# Editing a nanobody against a Thalassobium oxidoreductase

The target is a putative membrane-associated oxidoreductase from Thalassobium sp. R2A62, possibly a single domain of it.

Target sequence: MSDAGTPDRITVGDGVVPEAATPDCEIRASLIRALLLDPDSPLHDKGLRLRGAWITGILDLQGSQYDQDITLSNCRIFEPMLMINARLRGLHLSSCHARGISANNAQFVGSLYLRSGTMVEGEISTRQCSYLWRSANL

Starting nanobody, numbered sequentially: QVQLVESGGGLVQPGRSLRLSCAASGYSFSIYYMAWYRQAPGKQRELVASIENGYPPRYADSVKGRFTISRDNGKNTVYLQMNSLKPEDTAVYYCNVLIGLYWGQGTQVTVSS

Here is the predicted structure of the unmutated complex.
Amino acid sequence: MSDAGTPDRITVGDGVVPEAATPDCEIRASLIRALLLDPDSPLHDKGLRLRGAWITGILDLQGSQYDQDITLSNCRIFEPMLMINARLRGLHLSSCHARGISANNAQFVGSLYLRSGTMVEGEISTRQCSYLWRSANL
Amino acid sequence: QVQLVESGGGLVQPGRSLRLSCAASGYSFSIYYMAWYRQAPGKQRELVASIENGYPPRYADSVKGRFTISRDNGKNTVYLQMNSLKPEDTAVYYCNVLIGLYWGQGTQVTVSS
């Protein structure tokens, strides 16, 4: 019988920022996109909470809608995240290493958080983006 | 509701083979990602093998060349063929879908010495 309790966070590998793309921590952006957008996705009402992932590929959410939070902690994100014209609730990056965020004309019902030493080694673009608040500790 | 049922475990002598099966029910999303993990007493759960739609399977170094993961998408089932079993392979084997989101109850594999 399946556990009725939903995990509060998905942790891969040992849950710390990965140093290499090992099988137990490498997650393709295409799987993340499917978890967020596929109508048959089993994600619960807390949205995606993912810790410790080595994320490969472009996370392309341009023009999409997702009504729950996206929370990434201790992740390495090796391609830009694309959110141009997206309608999202919240995007929270904590202790992440990322390669750019394109969110022009995006609407965040909640927040856009970059904190706890998150590094973005590319462009962060938020022209004409709306949100309740934004925090970036770069 | 997602349910995962593992089967095929048992007690075997070193050098022998077992085939584990995991049938997923409750939705079709499992075809994106399925994996086997194992946990020996007193140790942390570790990835053994994973298979993701459109990509080659991945294996832990300790099982490469001995274990093979495969899937039948029509049956929503993942398999683990375990050859040349060693006492170090003794563990409860768990089926996992969706990057640790859903887990089965486990099937015991014991390789006696």
């Amino acid at each position: 019988m399946s556990d009725a309790g939903t995990p509060d966070r998905i942790t891969v590998g040992d849950g710390v920022v990965p140093e290499a793309a090992t099988p137990d921590c490498e997650i393709r952006a295409s799987l993340i996109r499917a978890l967020l957008l596929d109508p048959d996705s089993p994600l619960h009402d807390k949205g995606l909470r993912l810790r410790g992932a080595w994320i490969t590929g472009i996370l392309d959410l341009q023009g999409s809608q997702y009504d729950q939070d996206i929370t990434l902690s201790n992740c390495r994100i090796f391609e830009p995240m694309l959110m141009i014209n997206a309608r999202l609730r919240g995007l929270h990056l904590s202790s992440c290493h990322a390669r750019g965020i394109s969110a022009n004309n995006a609407q965040f019902v909640g927040s856009l958080y970059l904190r706890s030493g998150t590094m973005v080694e590319g462009e962060i673009s938020t022209r004409q983006c709306s949100y309740l608040w934004r925090s970036a500790n770069l | 509701q997602v349910q995962l049922v593992e089967s095929g475990g048992g007690l075997v002598q070193p050098g022998r083979s077992l085939r584990l099966s995991c049938a997923a029910s409750g939705y079709s999303f499992s075809i994106y990602y399925m994996a086997w993990y194992r946990q020996a007493p007193g140790k942390q759960r570790e990835l053994v093998a994973s298979i993701e739609n459109g990509y080659p399977p991945r294996y832990a170094d300790s099982v490469k060349g001995r274990f093979t993961i495969s899937r039948d998408n029509g049956k929503n089932t993942v398999y683990l063929q375990m050859n040349s079993l060693k006492p170090e392979d003794t563990a409860v084997y768990y089926c996992n879908v969706l990057i640790g989101l859903y887990w089965g109850q486990g099937t015991q594999v014991t390789v006696s010495s």

All structures and binding effects here are model predictions, and experiments might show something different.

## F29Y, E52Q and Y102R

This candidate was predicted to bind more weakly than the starting design, which remained the template. It could not be placed reliably on the target. Binder F29 had packed against target A34, L35, D38, S41 and P42, binder E52 had formed a salt bridge with target R28, and binder Y102 had rested on target P42. Neutral glutamine cannot keep that charge pair, although any of the edits could have contributed.

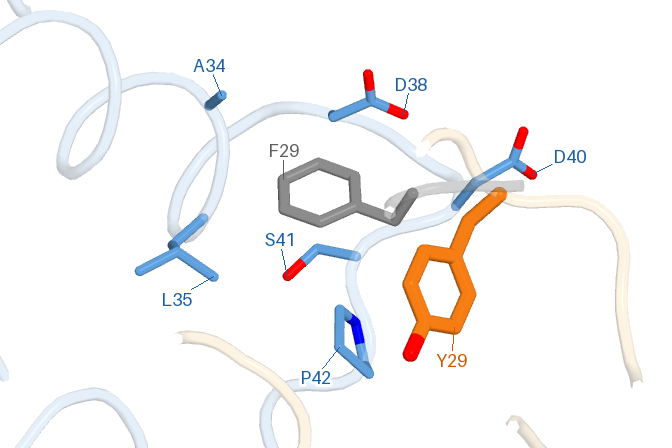
F29Y overlaid on the earlier pose near target A34, L35 and P42, with the old side chain gray, the new one orange and target residues blue. Here and below, any dashes link polar atoms that lie close in one sampled model; a bond that most other predictions lack is treated as absent in the text.

## S28T

Predicted affinity was essentially unchanged, and the edit was not kept. Serine and threonine at this CDR1 position both only grazed target D40, so the added methyl group apparently had little to pack against.

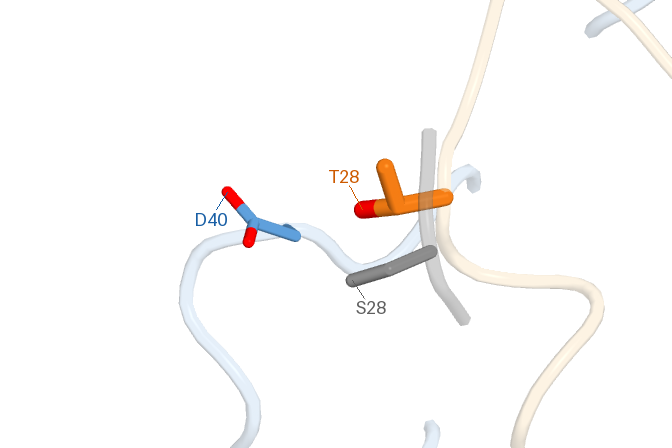
S28T beside target D40.

## Y27W, E52W and R58A

These edits were expected to reduce affinity and were dropped. No dependable pose emerged. In the template, binder Y27 lay against target P42, while E52 and R58 in CDR2 paired with target R28 and E26, respectively. Removing both complementary charges was a plausible cause, though the larger ring at 27 may also have mattered.

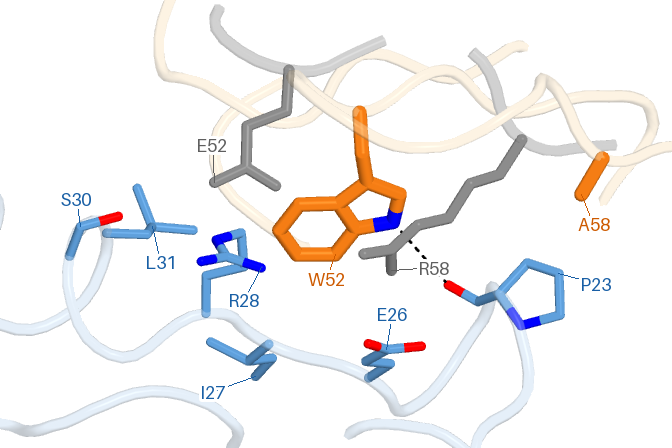
E52W and R58A near target E26 and R28.

## G26H, Y33T and L101R

The modelled interaction got stronger, and this candidate became the template. In CDR3, L101 had packed on target P7 and I10. Arginine kept the I10 contact, reached target H44 and added a salt bridge to target D8, a pairing unavailable to leucine. In CDR1, H26 brushed target D40, and T33 retained the tyrosine's contact with target L31.

The pose also shifted, moving binder L98 from target P42 onto I27 and L31, so the gain could not be assigned to one edit.

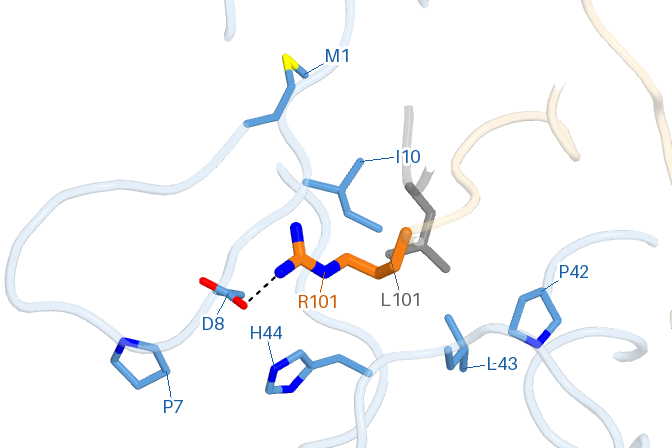
L101R among target P7, D8, I10 and H44.

## R101L

Restoring leucine was predicted to diminish binding sharply, so arginine stayed. The reversion removed the charge that had paired with target D8, and the complex could no longer be modelled with confidence. Because the starting design had accommodated leucine, the need for arginine appeared to depend on the accompanying CDR1 edits or the shifted pose.

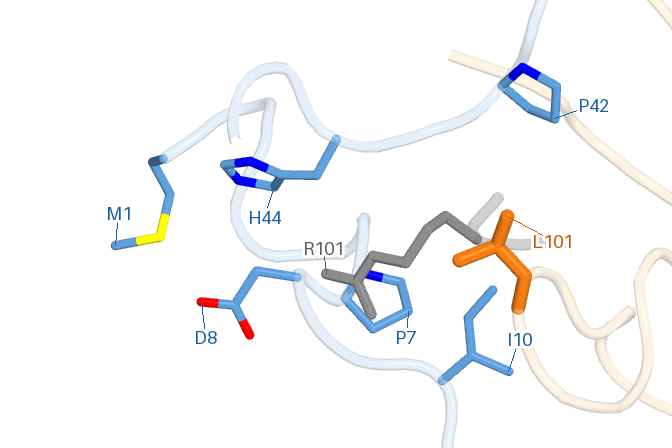
R101L near target D8, I10 and H44.

## S28T, V97Y and L98Q

This combination was expected neither to help nor to hurt, and the template stood. Binder T28 formed a hydrogen bond to target D38, which serine had only skimmed. In CDR3, Y97 packed on target P42 as valine had, and Q98 added a hydrogen bond to the backbone of target E26. The extra polar contacts did not explain the flat result.

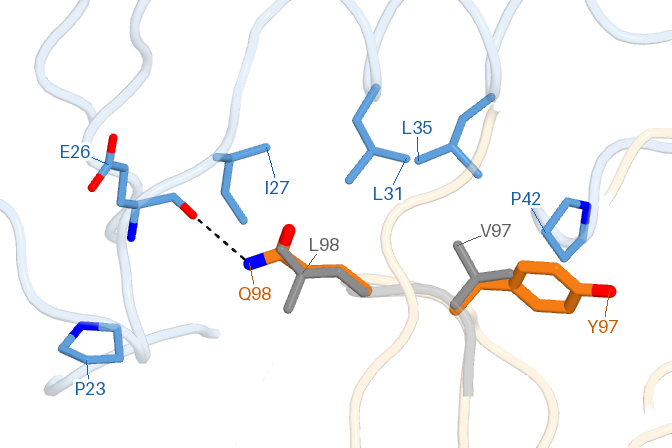
L98Q and V97Y with target E26, I27, L31 and P42.

## E52D, V97Y and L98Q

Again the modelled interaction was about as strong as the template's, and nothing was carried forward. The shorter D52 preserved the salt bridge to target R28, suggesting some tolerance in the length of this acidic side chain. Binder Q98 reached the target's E26 backbone and Y97 lay on target P42, but binder Y102 lost its own packing against that proline.

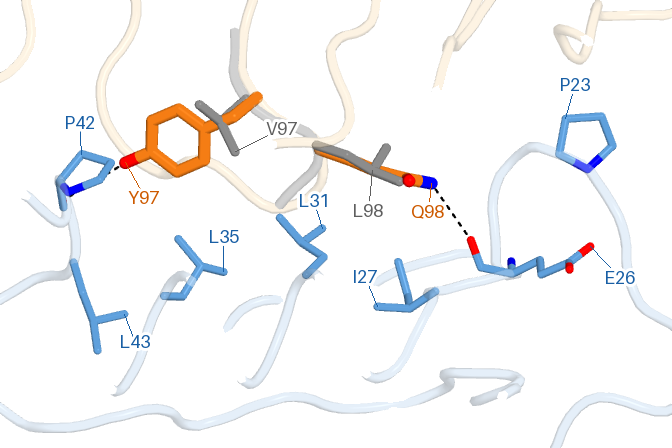
L98Q and V97Y near target E26, I27, P42 and L43.

## L98Q

On its own, this edit was expected to enhance affinity, and it entered the template. Glutamine kept leucine's packing on target I27 and L31, while its amide hydrogen-bonded to the backbone of target E26. It probably suited a spot where nonpolar side chains adjoin an available backbone group. In the two preceding candidates, the companion edits had apparently offset this benefit.

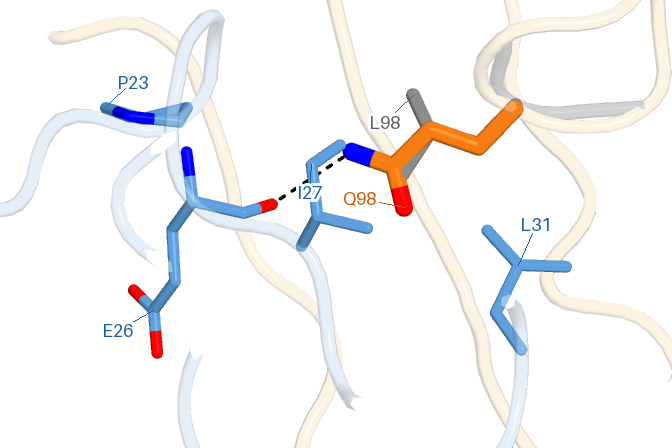
L98Q beside target E26, I27 and L31.

## E52W, Q98I and R101Y

The candidate was predicted to bind much more weakly and was discarded. It had no reliable pose. Binder E52 had engaged target R28 and S30, Q98 had bonded to the target's E26 backbone, and R101 had packed on target H44 in this template. Replacing two charges and an amide with largely nonpolar groups probably sacrificed too much polar complementarity.

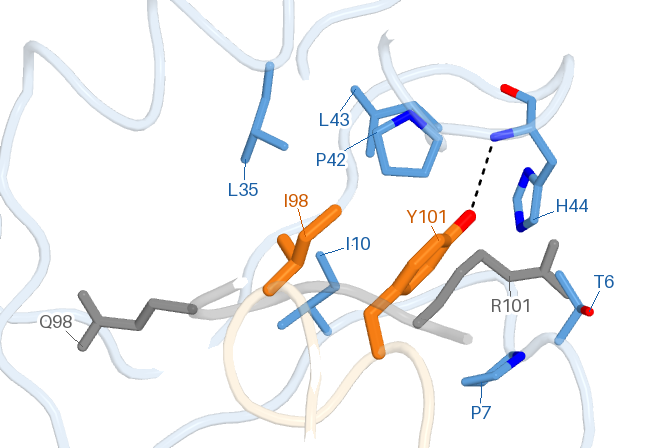
R101Y and Q98I near target I10, L35, P42 and H44.

## R58M, I99T and Y102P

These changes were expected to hurt and were not adopted. Binder I99 had nestled among target I10, I27, L31, L35 and L50, whereas the smaller, more polar threonine reached only I10. Binder M58 packed on target P23 and E26 but lacked arginine's salt bridge and hydrogen bond to E26. Binder P102 touched target G5 instead of P42. Poorer filling of the hydrophobic patch was one likely cost among several.

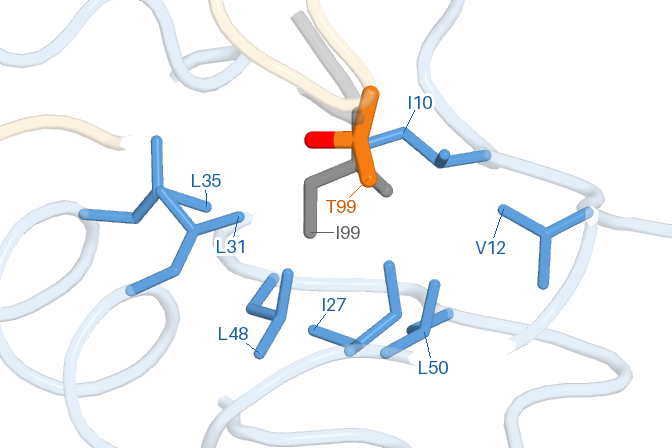
I99T facing target I10, I27, L31, L35 and L50.

## T33N, Q98Y and R101L

The modelled interaction got far weaker, leaving the template in place. Binder N33 still touched target L31, but the pose shifted. Binder Y98 lay on target L35 and P42, without glutamine's bond to the E26 backbone, and binder L101 traded target H44 for P7, I10, P42 and L43. Binder I31 also lost target A34 and D38. The new nonpolar packing seemingly could not replace the earlier arrangement.

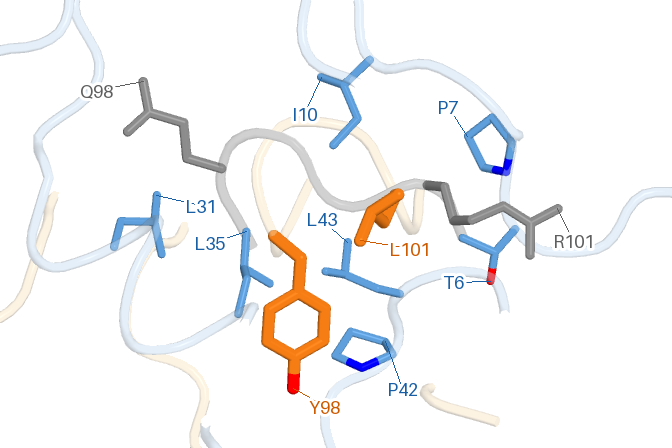
R101L and Q98Y with target P7, I10, L35 and P42.

## Y32S

This single edit was predicted to diminish binding greatly and was rejected. The CDR1 tyrosine had packed against target L31, A34, L35, D38 and P42 and hydrogen-bonded to D38. With serine, no trustworthy pose was found. Serine retains a hydroxyl but has neither the ring's surface nor its reach, which suggested that the tyrosine served as an anchor.

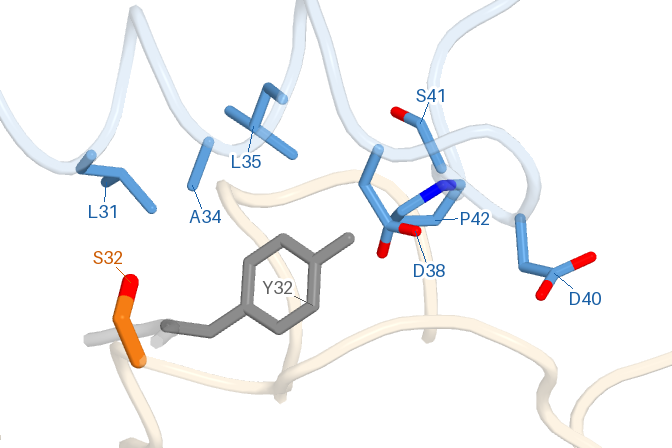
Y32S overlaid on the earlier pose near target L31, A34, L35, D38 and P42.

## I31V, Q98G and R101K

A large reduction in affinity was predicted, so the template was retained. The candidate's placement was uncertain. Valine shortened a CDR1 side chain that had packed on target A34 and D38, and glycine removed the amide that had bonded to target E26. Lysine preserved the charge at binder position 101, but its own effect could not be separated from the others.

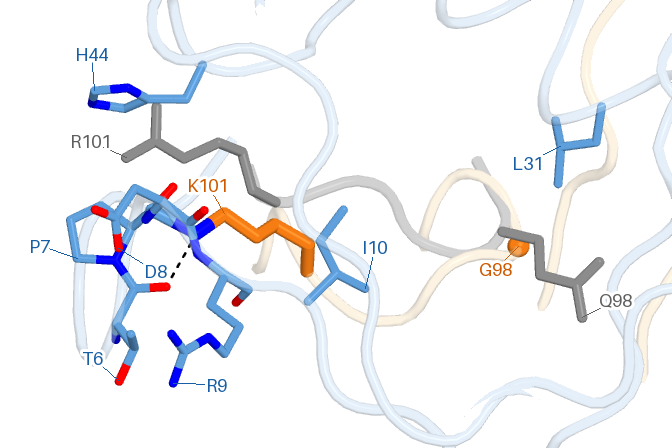
R101K and Q98G near target D8, I10, L31 and H44.

## E52R, R58Y and I99N

Together these edits were expected to hurt severely, and none was kept. No convincing complex was obtained. Binder R52 put a positive charge at the position that had paired with target R28, Y58 gave up the salt bridge to target E26, and N99 brought an amide to the position that had filled the hydrophobic patch. Each was a plausible mismatch.

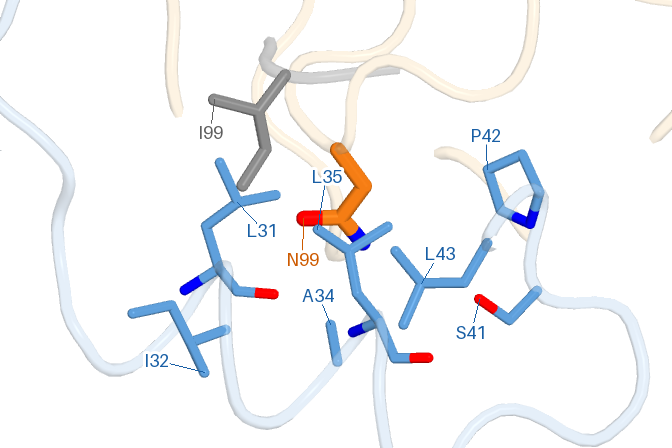
I99N overlaid on the earlier pose near target L31, L35, P42 and L43.

## G54D, V97Y and G100P

This candidate was predicted to bind more tightly and became the template. Binder G100 had made no lasting contact, whereas proline packed on target L35, P42 and L43 and may have stiffened CDR3. Binder Y97 settled on target P42, which valine had only grazed in the previous template. In CDR2, D54 made no persistent contact, like the glycine before it.

The pose shifted, giving binder R101 a salt bridge to target D24 and a hydrogen bond to the T11 backbone, while binder T33 left target L31. No edit was tested alone, so the credit remained shared.

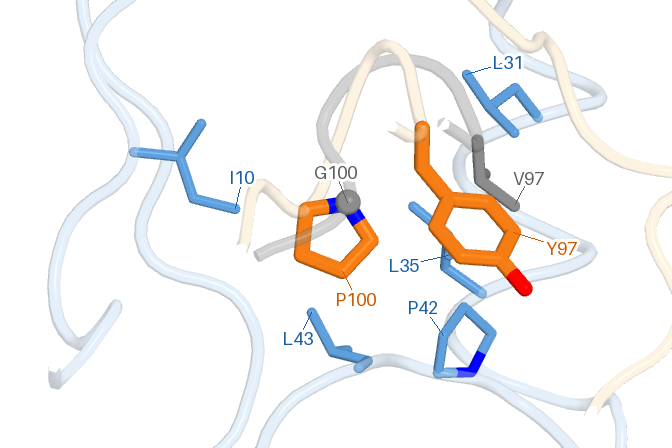
G100P and V97Y against target L35, P42 and L43.

## Y27N, I31L and P100W

The modelled interaction became much weaker, and the edits were set aside. Binder W100 kept only P42 of proline's three target partners, perhaps because its bulky ring fitted poorly. Binder N27 exchanged packing on target D40 for a hydrogen bond, and the binder's new L31 kept target D38 but lost A34. Binder V2 and Y32 also lost target P42, so the loss of packing was widespread.

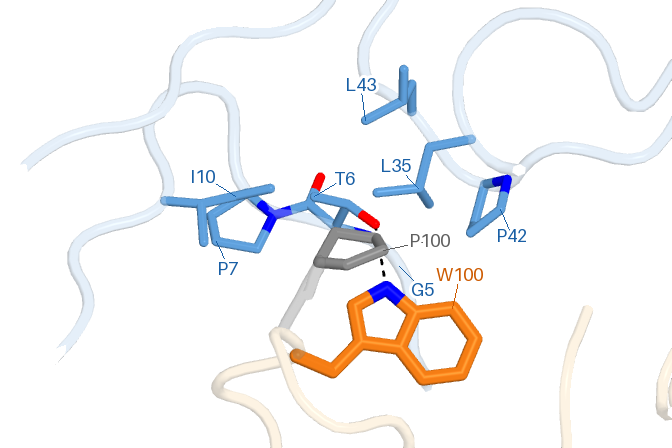
P100W near target L35, P42 and L43.

## The final design and what the target favors

The best design carried G26H, Y33T, G54D, V97Y, L98Q, G100P and L101R. It was predicted to bind far more tightly than the starting nanobody, with moderate confidence in the modelled interface.

Final sequence: QVQLVESGGGLVQPGRSLRLSCAASHYSFSIYTMAWYRQAPGKQRELVASIENDYPPRYADSVKGRFTISRDNGKNTVYLQMNSLKPEDTAVYYCNYQIPRYWGQGTQVTVSS

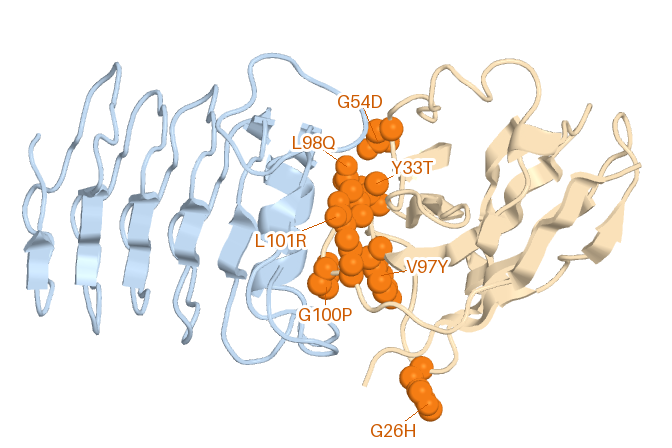
The final complex, with the target pale blue, the binder pale orange and side chains changed from the start as orange spheres.

The predictions favored close nonpolar packing bordered by matched polar groups. Single edits gave the clearest evidence, supporting binder Y32 against the target's L31–L35 helix and D38, Q98 at the target's E26 backbone, and R101, whose acidic partner was target D8 or D24 in some poses.

Combined edits gave more tentative support to a hydrophobic binder residue such as I99 in the patch of target I10, I27, L31, L35 and L50, and to compact P100 against target L35, P42 and L43. They also favored an acid at binder 52 opposite target R28 and arginine at binder 58 opposite target E26.

The predictions argued against cutting binder Y32 down to serine or restoring leucine at 101. Less certainly, they disfavored polar residues at 99, tryptophan at 100 and removal of the CDR2 charge pairs.